Engineer: How does a nanobody grip a site that mixes exposed strand backbone and hydrophobic side chains with charged helices? The target is an amino acid-binding ACT domain-containing protein from Pseudomonadota.

Target sequence: MYDLQFHLMNRPGTLAELGEAMGRAGVPFEGGGVFSNGDQAIAHFLFLDGEAAARAAAEAGIPVIAIRNPLIRRLKQGTPGQLGAISRALAEAGVNVLVQYSDHRNRLVLICDQEDVARRVTEEWSVGDDLPIEAQ

Starting nanobody: EVQLVESGGGLVQPGGSLTLSCAASGSISSAFLMAWYRQAPGKKRELVAGILNSGNTGYADSVKGRFTISRDNAKNSVYLQMNSLRAEDTAVYYCAVIRVSNTKPGHWGQGTLVTVSS

Folding the sequences together gives this model.
């Protein structure tokens, strides 16, 4: 999974141009968001195939600013306060969250300034920890 | 820390050719994307050509068939061959190296000016 950062002009049609470029290339979006900042918009989108996404952006002339491997976690669905809990664990470890959004599979997507620390202190929310239920 | 130095820009007539070079101070073999961007006066920076770690390439429609990106990992260098140049190609051209990094954006050089004028 790759997060690609794009800078778009904050005007009608620029998100459509990005979406159409990915559509022409057959590259699905797995999650993300767009947030305005003055006359620009900061876009983060999640892709399984980061190379295909970067190539599609190049073919559309859309600048790729950065490429990241985000940390993916799963909050307990239907339990209030889970984002607060995971965010508090990160803060107590001195980890800053730079980008946060959800993917299309209801997973929490995080980009942090200290990836190894963030991974360690958020292990209780790991998506790959499906242990068999025995007598527990 | 990787430094990027572009060269090969200059004045050329329409229909002419130029080769841009980008020398990196360190290894580029692990770069996810190596690319050429350009910015004309009063316009936003646009991605012109990219080469991925796999060797796959992508080109903006405005340059497809005229420009060719290549890399030489042994020389830590990226090239842009520009043929059939047009007045619209006049811009400062920047080389970029983008690695997978959660804290650092891509690296850009200082740029090299290409002027296409009769």
């Amino acid at each position: 999974m790759y997060d690609l950062q794009f800078h778009l002009m904050n005007r009608p049609g620029t998100l459509a141009e990005l979406g159409e470029a990915m559509g022409r290339a057959g590259v699905p979006f797995e999650g993300g968001g767009v947030f305005s900042n003055g006359d620009q918009a900061i876009a983060h989108f999640l892709f399984l195939d980061g190379e295909a996404a970067a190539r599609a952006a190049a073919e559309a002339g859309i600048p790729v600013i950065a490429i990241r491997n985000p940390l993916i976690r799963r909050l307990k669905q239907g339990t209030p306060g889970q984002l607060g809990a995971i965010s508090r664990a990160l803060a107590e470890a001195g980890v800053n969250v730079l980008v946060q959004y959800s993917d299309h599979r209801n997973r929490l997507v995080l980009i942090c300034d200290q990836e190894d620390v963030a991974r360690r202190v958020t292990e209780e929310w790991s998506v790959g920890d499906d242990l068999p239920i025995e007598a527990q | 820390e990787v430094q990027l130095v572009e060269s090969g820009g200059g004045l050329v007539q329409p229909g002419g050719s130029l080769t841009l070079s980008c020398a990196a101070s360190g290894s580029i073999s692990s770069a996810f994307l190596m690319a050429w961007y350009r910015q004309a006066p009063g316009k936003k920076r646009e991605l012109v050509a990219g080469i991925l770690n796999s060797g796959n390439t992508g080109y903006a429609d405005s340059v497809k068939g005229r420009f060719t990106i290549s890399r030489d990992n042994a020389k830590n260098s990226v090239y842009l061959q520009m043929n059939s140049l047009r007045a619209e190609d006049t811009a400062v051209y920047y080389c970029a190296v983008i690695r997978v990094s959660n804290t650092k954006p891509g690296h850009w050089g200082q740029g090299t000016l290409v002027t296409v004028s009769s």

Analyst: It has to satisfy polar groups while covering the greasy ones. Here CDR3 runs along the target's I65 to R68 strand, CDR1 and CDR2 meet the helix bearing target E51, and the framework covers target P63. Numbering is sequential along each chain. All structures here are modeled, so every effect on binding is a prediction, not a measurement.

Engineer: What does L52H+I98V do to the starting nanobody?

Analyst: It is predicted to be severely damaging. Originally, L52 in CDR2 rests against target E51, and I98 in CDR3 against target V64, A66 and I67. The variant has no reliable placement, and this trial cannot separate the changes.

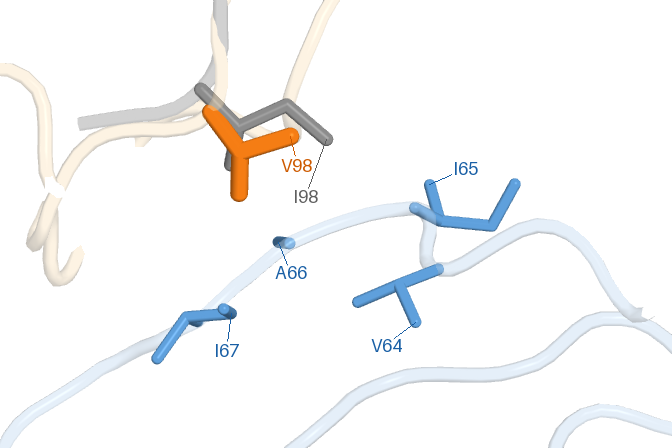
I98V beside target V64, I65, A66 and I67, with the old side chain gray, the new one orange and target residues blue. Here and below, any dashes link polar atoms that lie close in one sampled model; a bond that most other predictions lack is treated as absent in the text.

Engineer: And R99E, in CDR3?

Analyst: The predicted effect is strongly negative. R99 only grazes target I67, yet the variant cannot be docked convincingly. The contacts don't explain this, though an added negative charge may suit this partly acidic site poorly.

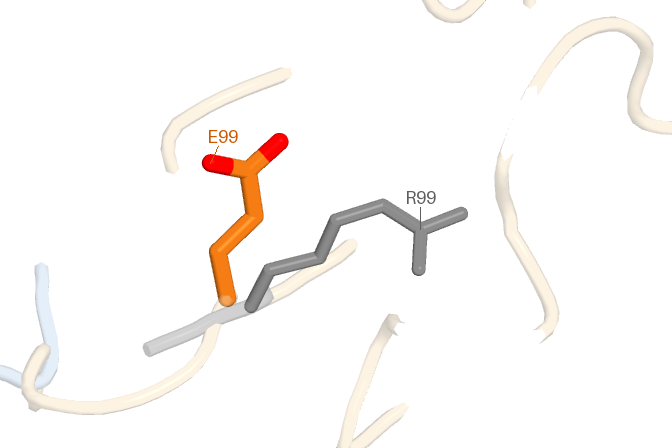
R99E, overlaid on the parent's pose.

Engineer: What about I98V+T103V?

Analyst: That is predicted to be very damaging, and no dependable pose emerges. Valine shortens the hydrophobic side chain at 98 and removes the hydroxyl from T103, which lies against target D113 in the parent. Either could matter.

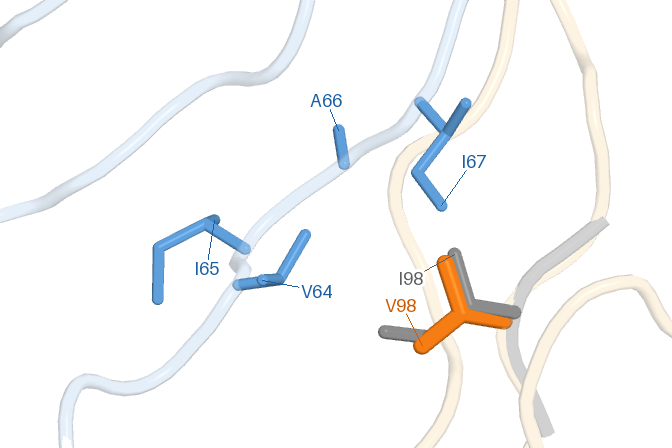
I98V with target V64, I65, A66 and I67.

Engineer: How does V100S fare?

Analyst: Its predicted effect is sharply negative. V100 in CDR3 nestles among target Y2, I67, R68 and N69, while the serine variant's placement is uncertain. A small polar group probably cannot replace that nonpolar packing.

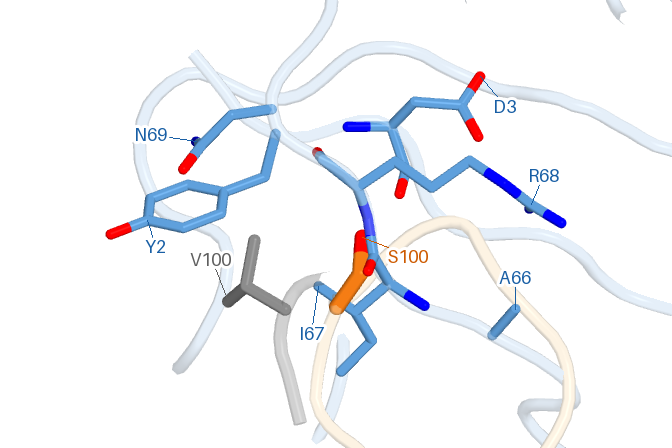
V100S on the parent's pose, near target Y2, I67, R68 and N69.

Engineer: What happens with N53K+K104E?

Analyst: The pair is predicted to be advantageous and joins the parent sequence. Position 53 in CDR2 brushes target E51 before and after, and 104 in CDR3 has no stable contact either way. Binder N102 gains packing against target E115, while binder W108 loses it against target I65. Lysine may complement the nearby glutamate, but no salt bridge appears and neither change is isolated.

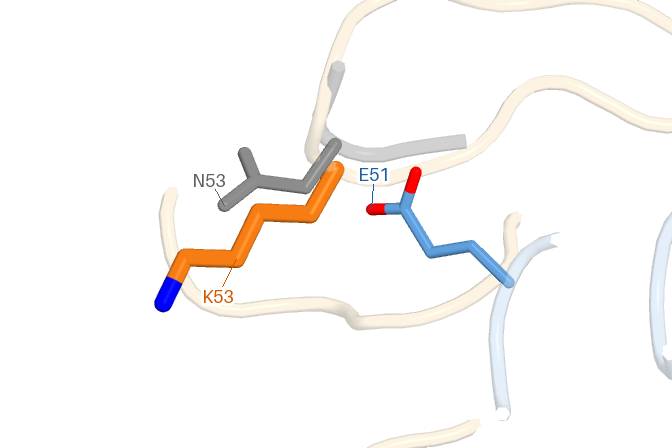
N53K beside target E51.

Engineer: On that parent, what about V100Y+N102H?

Analyst: It is predicted to be highly damaging. V100 sits against target I67, R68 and N69. N102 hydrogen-bonds to target E115 and the backbone of target N69 and C112, and leans on target I111. The variant lacks a trustworthy pose, perhaps because rings are too bulky for this stretch of CDR3.

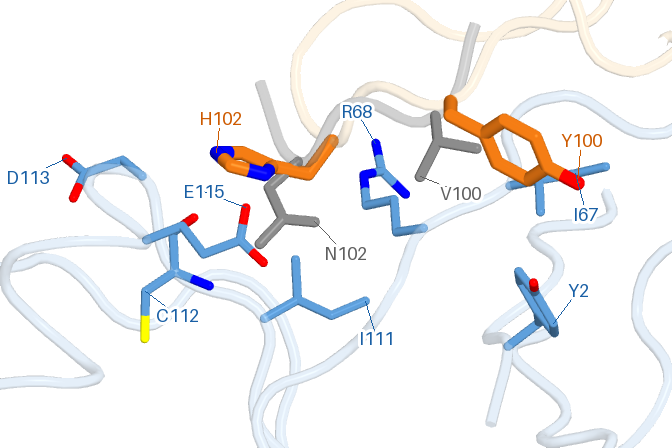
V100Y+N102H among target Y2, I67, R68, I111, C112 and E115.

Engineer: And R99G+S101I?

Analyst: The predicted effect is strongly negative, with the binding geometry unresolved. In the parent, R99 skims target I67 and S101 pairs with it backbone to backbone. Glycine's flexibility or isoleucine's bulk could disturb that pairing.

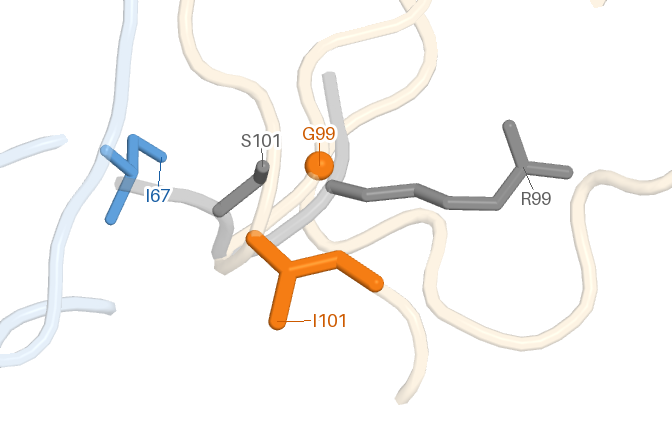
R99G+S101I overlaid on the parent's pose, with target I67.

Engineer: What does R99Y do?

Analyst: Its predicted effect is positive, and Y99 enters the parent sequence. Like arginine, tyrosine makes only glancing contact with target I67, so contacts don't explain the gain. Positive charge is evidently unnecessary here, and the ring may help support the loop.

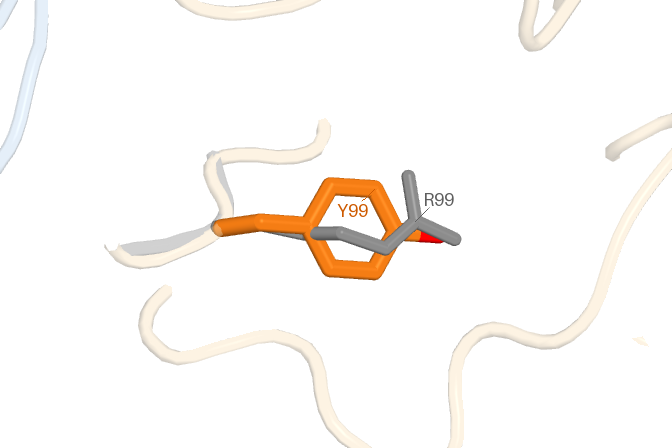
Close-up of R99Y.

Engineer: How about N56T+S101A?

Analyst: This is predicted to be severely damaging. N56 in CDR2 scarcely reaches target E51, while the backbone of S101 bonds to target I67 and R68. Alanine could in principle keep those bonds, but the variant has no credible pose, leaving the cause open.

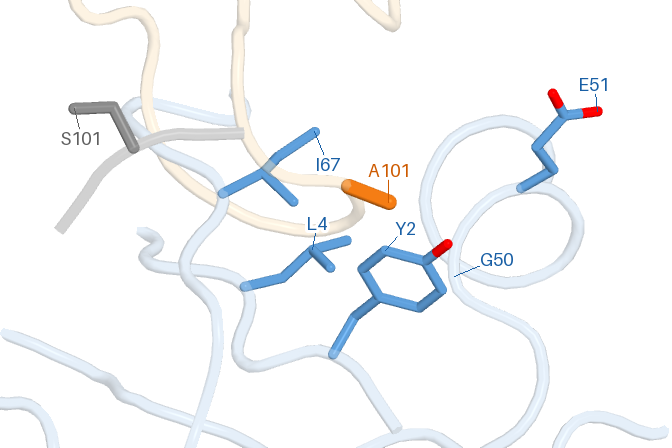
S101A on the parent's pose, with target Y2, L4, G50, E51 and I67.

Engineer: And G58S+E104R?

Analyst: The predicted effect is negative. In CDR2, serine settles against target R55, which glycine only brushes. R104 grazes target A66 and R68, replacing an acid near that arginine with a like charge. Binder K44 gains a salt bridge to target E17, and binder L33 loses its packing against target V64. Repulsion or lost packing may outweigh the gains.

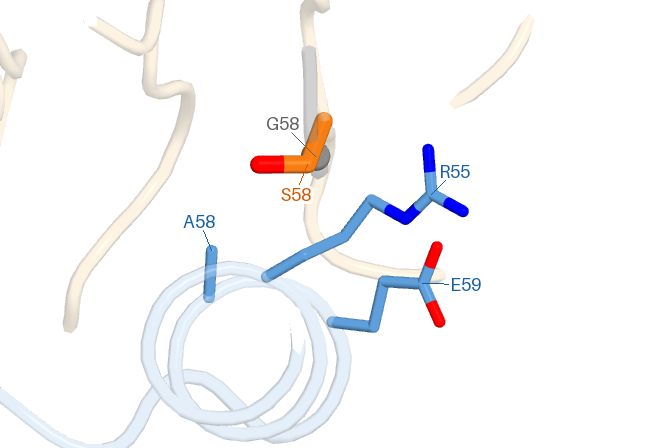
G58S with target R55, A58 and E59.

Engineer: What comes of Y59K+N102V?

Analyst: It is predicted to be very damaging. Position 59 in CDR2 stays at the fringe of target A58 and E59. V102 loses asparagine's hydrogen bonds to target N69, C112 and E115 and keeps only faint contacts. Valine's side chain cannot hydrogen-bond, which is a plausible cause, although Y59K may contribute.

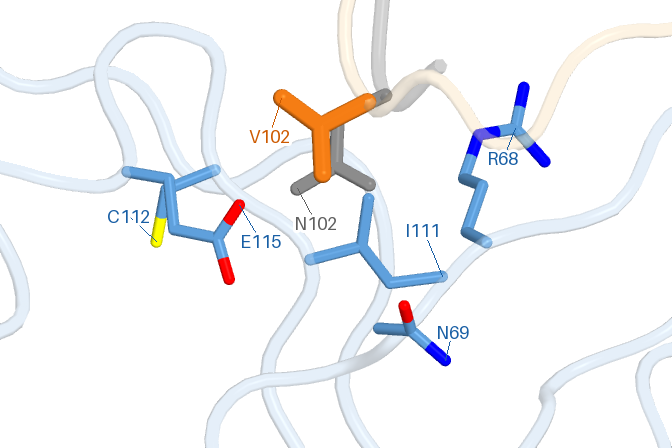
N102V among target R68, N69, I111, C112 and E115.

Engineer: What about L52H alone?

Analyst: The predicted effect is strongly negative. Histidine contacts target R55 as well as E51, and binder N56 gains a hydrogen bond to that glutamate. However, binder S54 loses its backbone bond to it, and binder L33 and V100 lose packing against target V64 and Y2, respectively. The rigid polar ring seems to shift the fit that leucine allows.

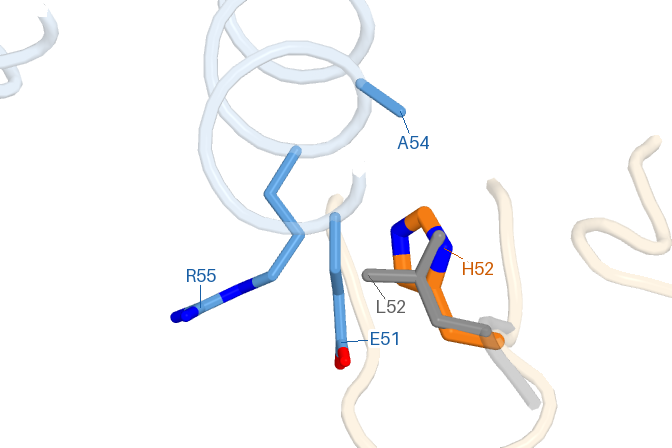
L52H beside target E51, A54 and R55.

Engineer: And Y59S+S101G?

Analyst: That pair is predicted to be highly damaging, and the model cannot place it reliably. Y59 lightly touches target A58 and E59, whereas S101 makes backbone bonds to target I67 and R68. Glycine may loosen that segment, but its effect is not isolated.

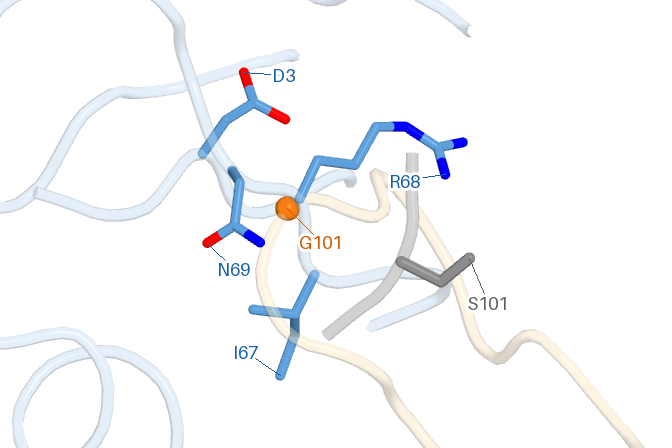
S101G overlaid on the parent's pose, near target D3, I67, R68 and N69.

Engineer: How does T57D+I98V fare?

Analyst: Its predicted effect is heavily negative. Position 57 in CDR2 keeps its backbone bond to target R55, with no salt bridge from the new acid. V98 still meets target A66 and I67 but no longer packs against target V64. Isoleucine's extra reach may matter, as may the added charge.

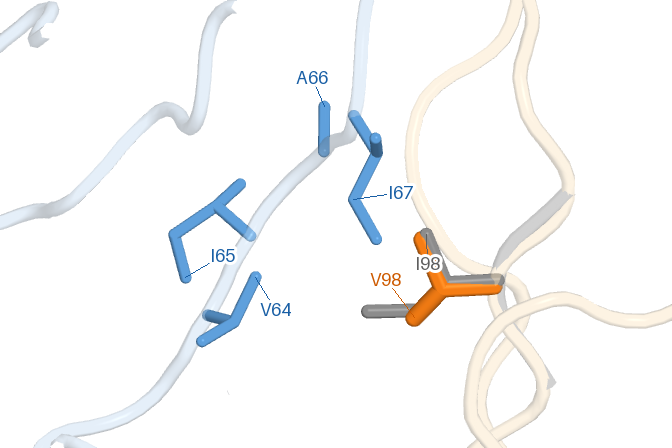
I98V against target V64, I65, A66 and I67.

Engineer: What about M34V+P105L?

Analyst: It is predicted to be advantageous, and both changes pass into the parent sequence. Position 34 in CDR1 has no persistent target contact in either form. In CDR3, P105 skims target I65 and A66, and leucine adds light touches on target Q5 and R68. The backbone of binder E104 gains a bond to target R68, while binder L33 loses packing against target V64. Replacing proline may let the loop settle, or V34 may alter internal packing.

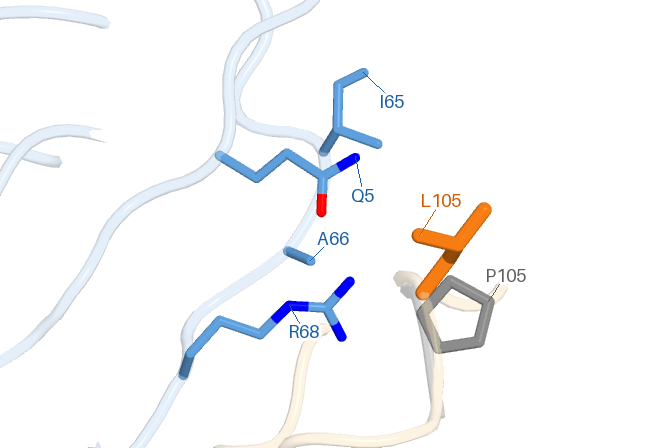
P105L with target Q5, I65, A66 and R68.

Engineer: And F32Y+T103W?

Analyst: The predicted effect is negative. In CDR1, Y32 keeps phenylalanine's contacts with target Y2, G50, E51 and I67 and adds a hydrogen bond to that glutamate's backbone. W103 retains target D113, reaches target L98 and bonds through its backbone to target R68. But binder S101 and N102 lose their bonds to that arginine, and N102 also loses its bond to target N69. The new contacts appear to displace more useful ones.

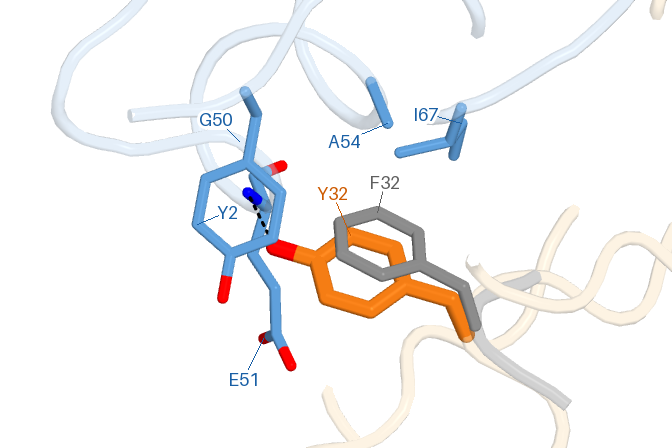
F32Y among target Y2, G50, E51, A54 and I67.

Engineer: Which design comes out best overall?

Analyst: The one carrying M34V+N53K+R99Y+K104E+P105L, a combination predicted to be strongly advantageous over the start. All these changes fall at positions that initially have little or no target contact.

Final sequence: EVQLVESGGGLVQPGGSLTLSCAASGSISSAFLVAWYRQAPGKKRELVAGILKSGNTGYADSVKGRFTISRDNAKNSVYLQMNSLRAEDTAVYYCAVIYVSNTELGHWGQGTLVTVSS

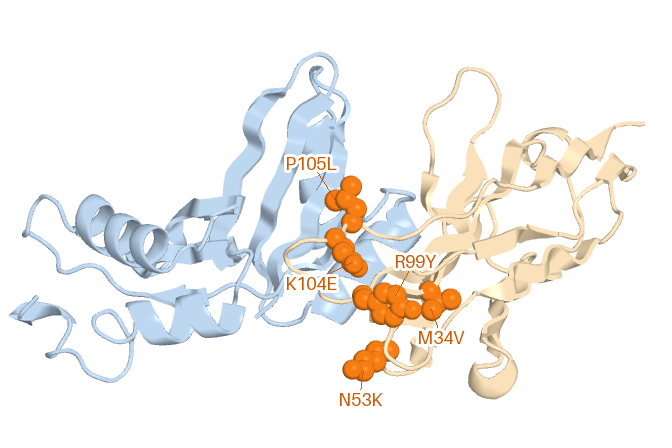
The whole final complex, with the target pale blue, the binder pale orange and side chains that differ from the start as orange spheres.

Engineer: So what does this target want from a binder?

Analyst: The predictions favor a CDR3 that pairs with the target's strand, through backbone bonds from S101 to target I67 and from G106 to target I65. They favor aliphatic side chains at binder 98 and 100, and asparagine at 102 to bond with target N69, C112 and E115. Around target E51, the binder offers aromatic F32, aliphatic L52 and hydrogen-bonding S54, while framework Y37, L47 and W108 cover the target's P63 to I65 stretch.

They disfavor histidine at binder 52, glutamate at 99 and serine at 100. Shortening I98 or replacing S101 or N102 also looks risky, though that evidence comes only from paired changes. The predicted gains come from keeping this core and adjusting its surroundings, as with tyrosine at 99.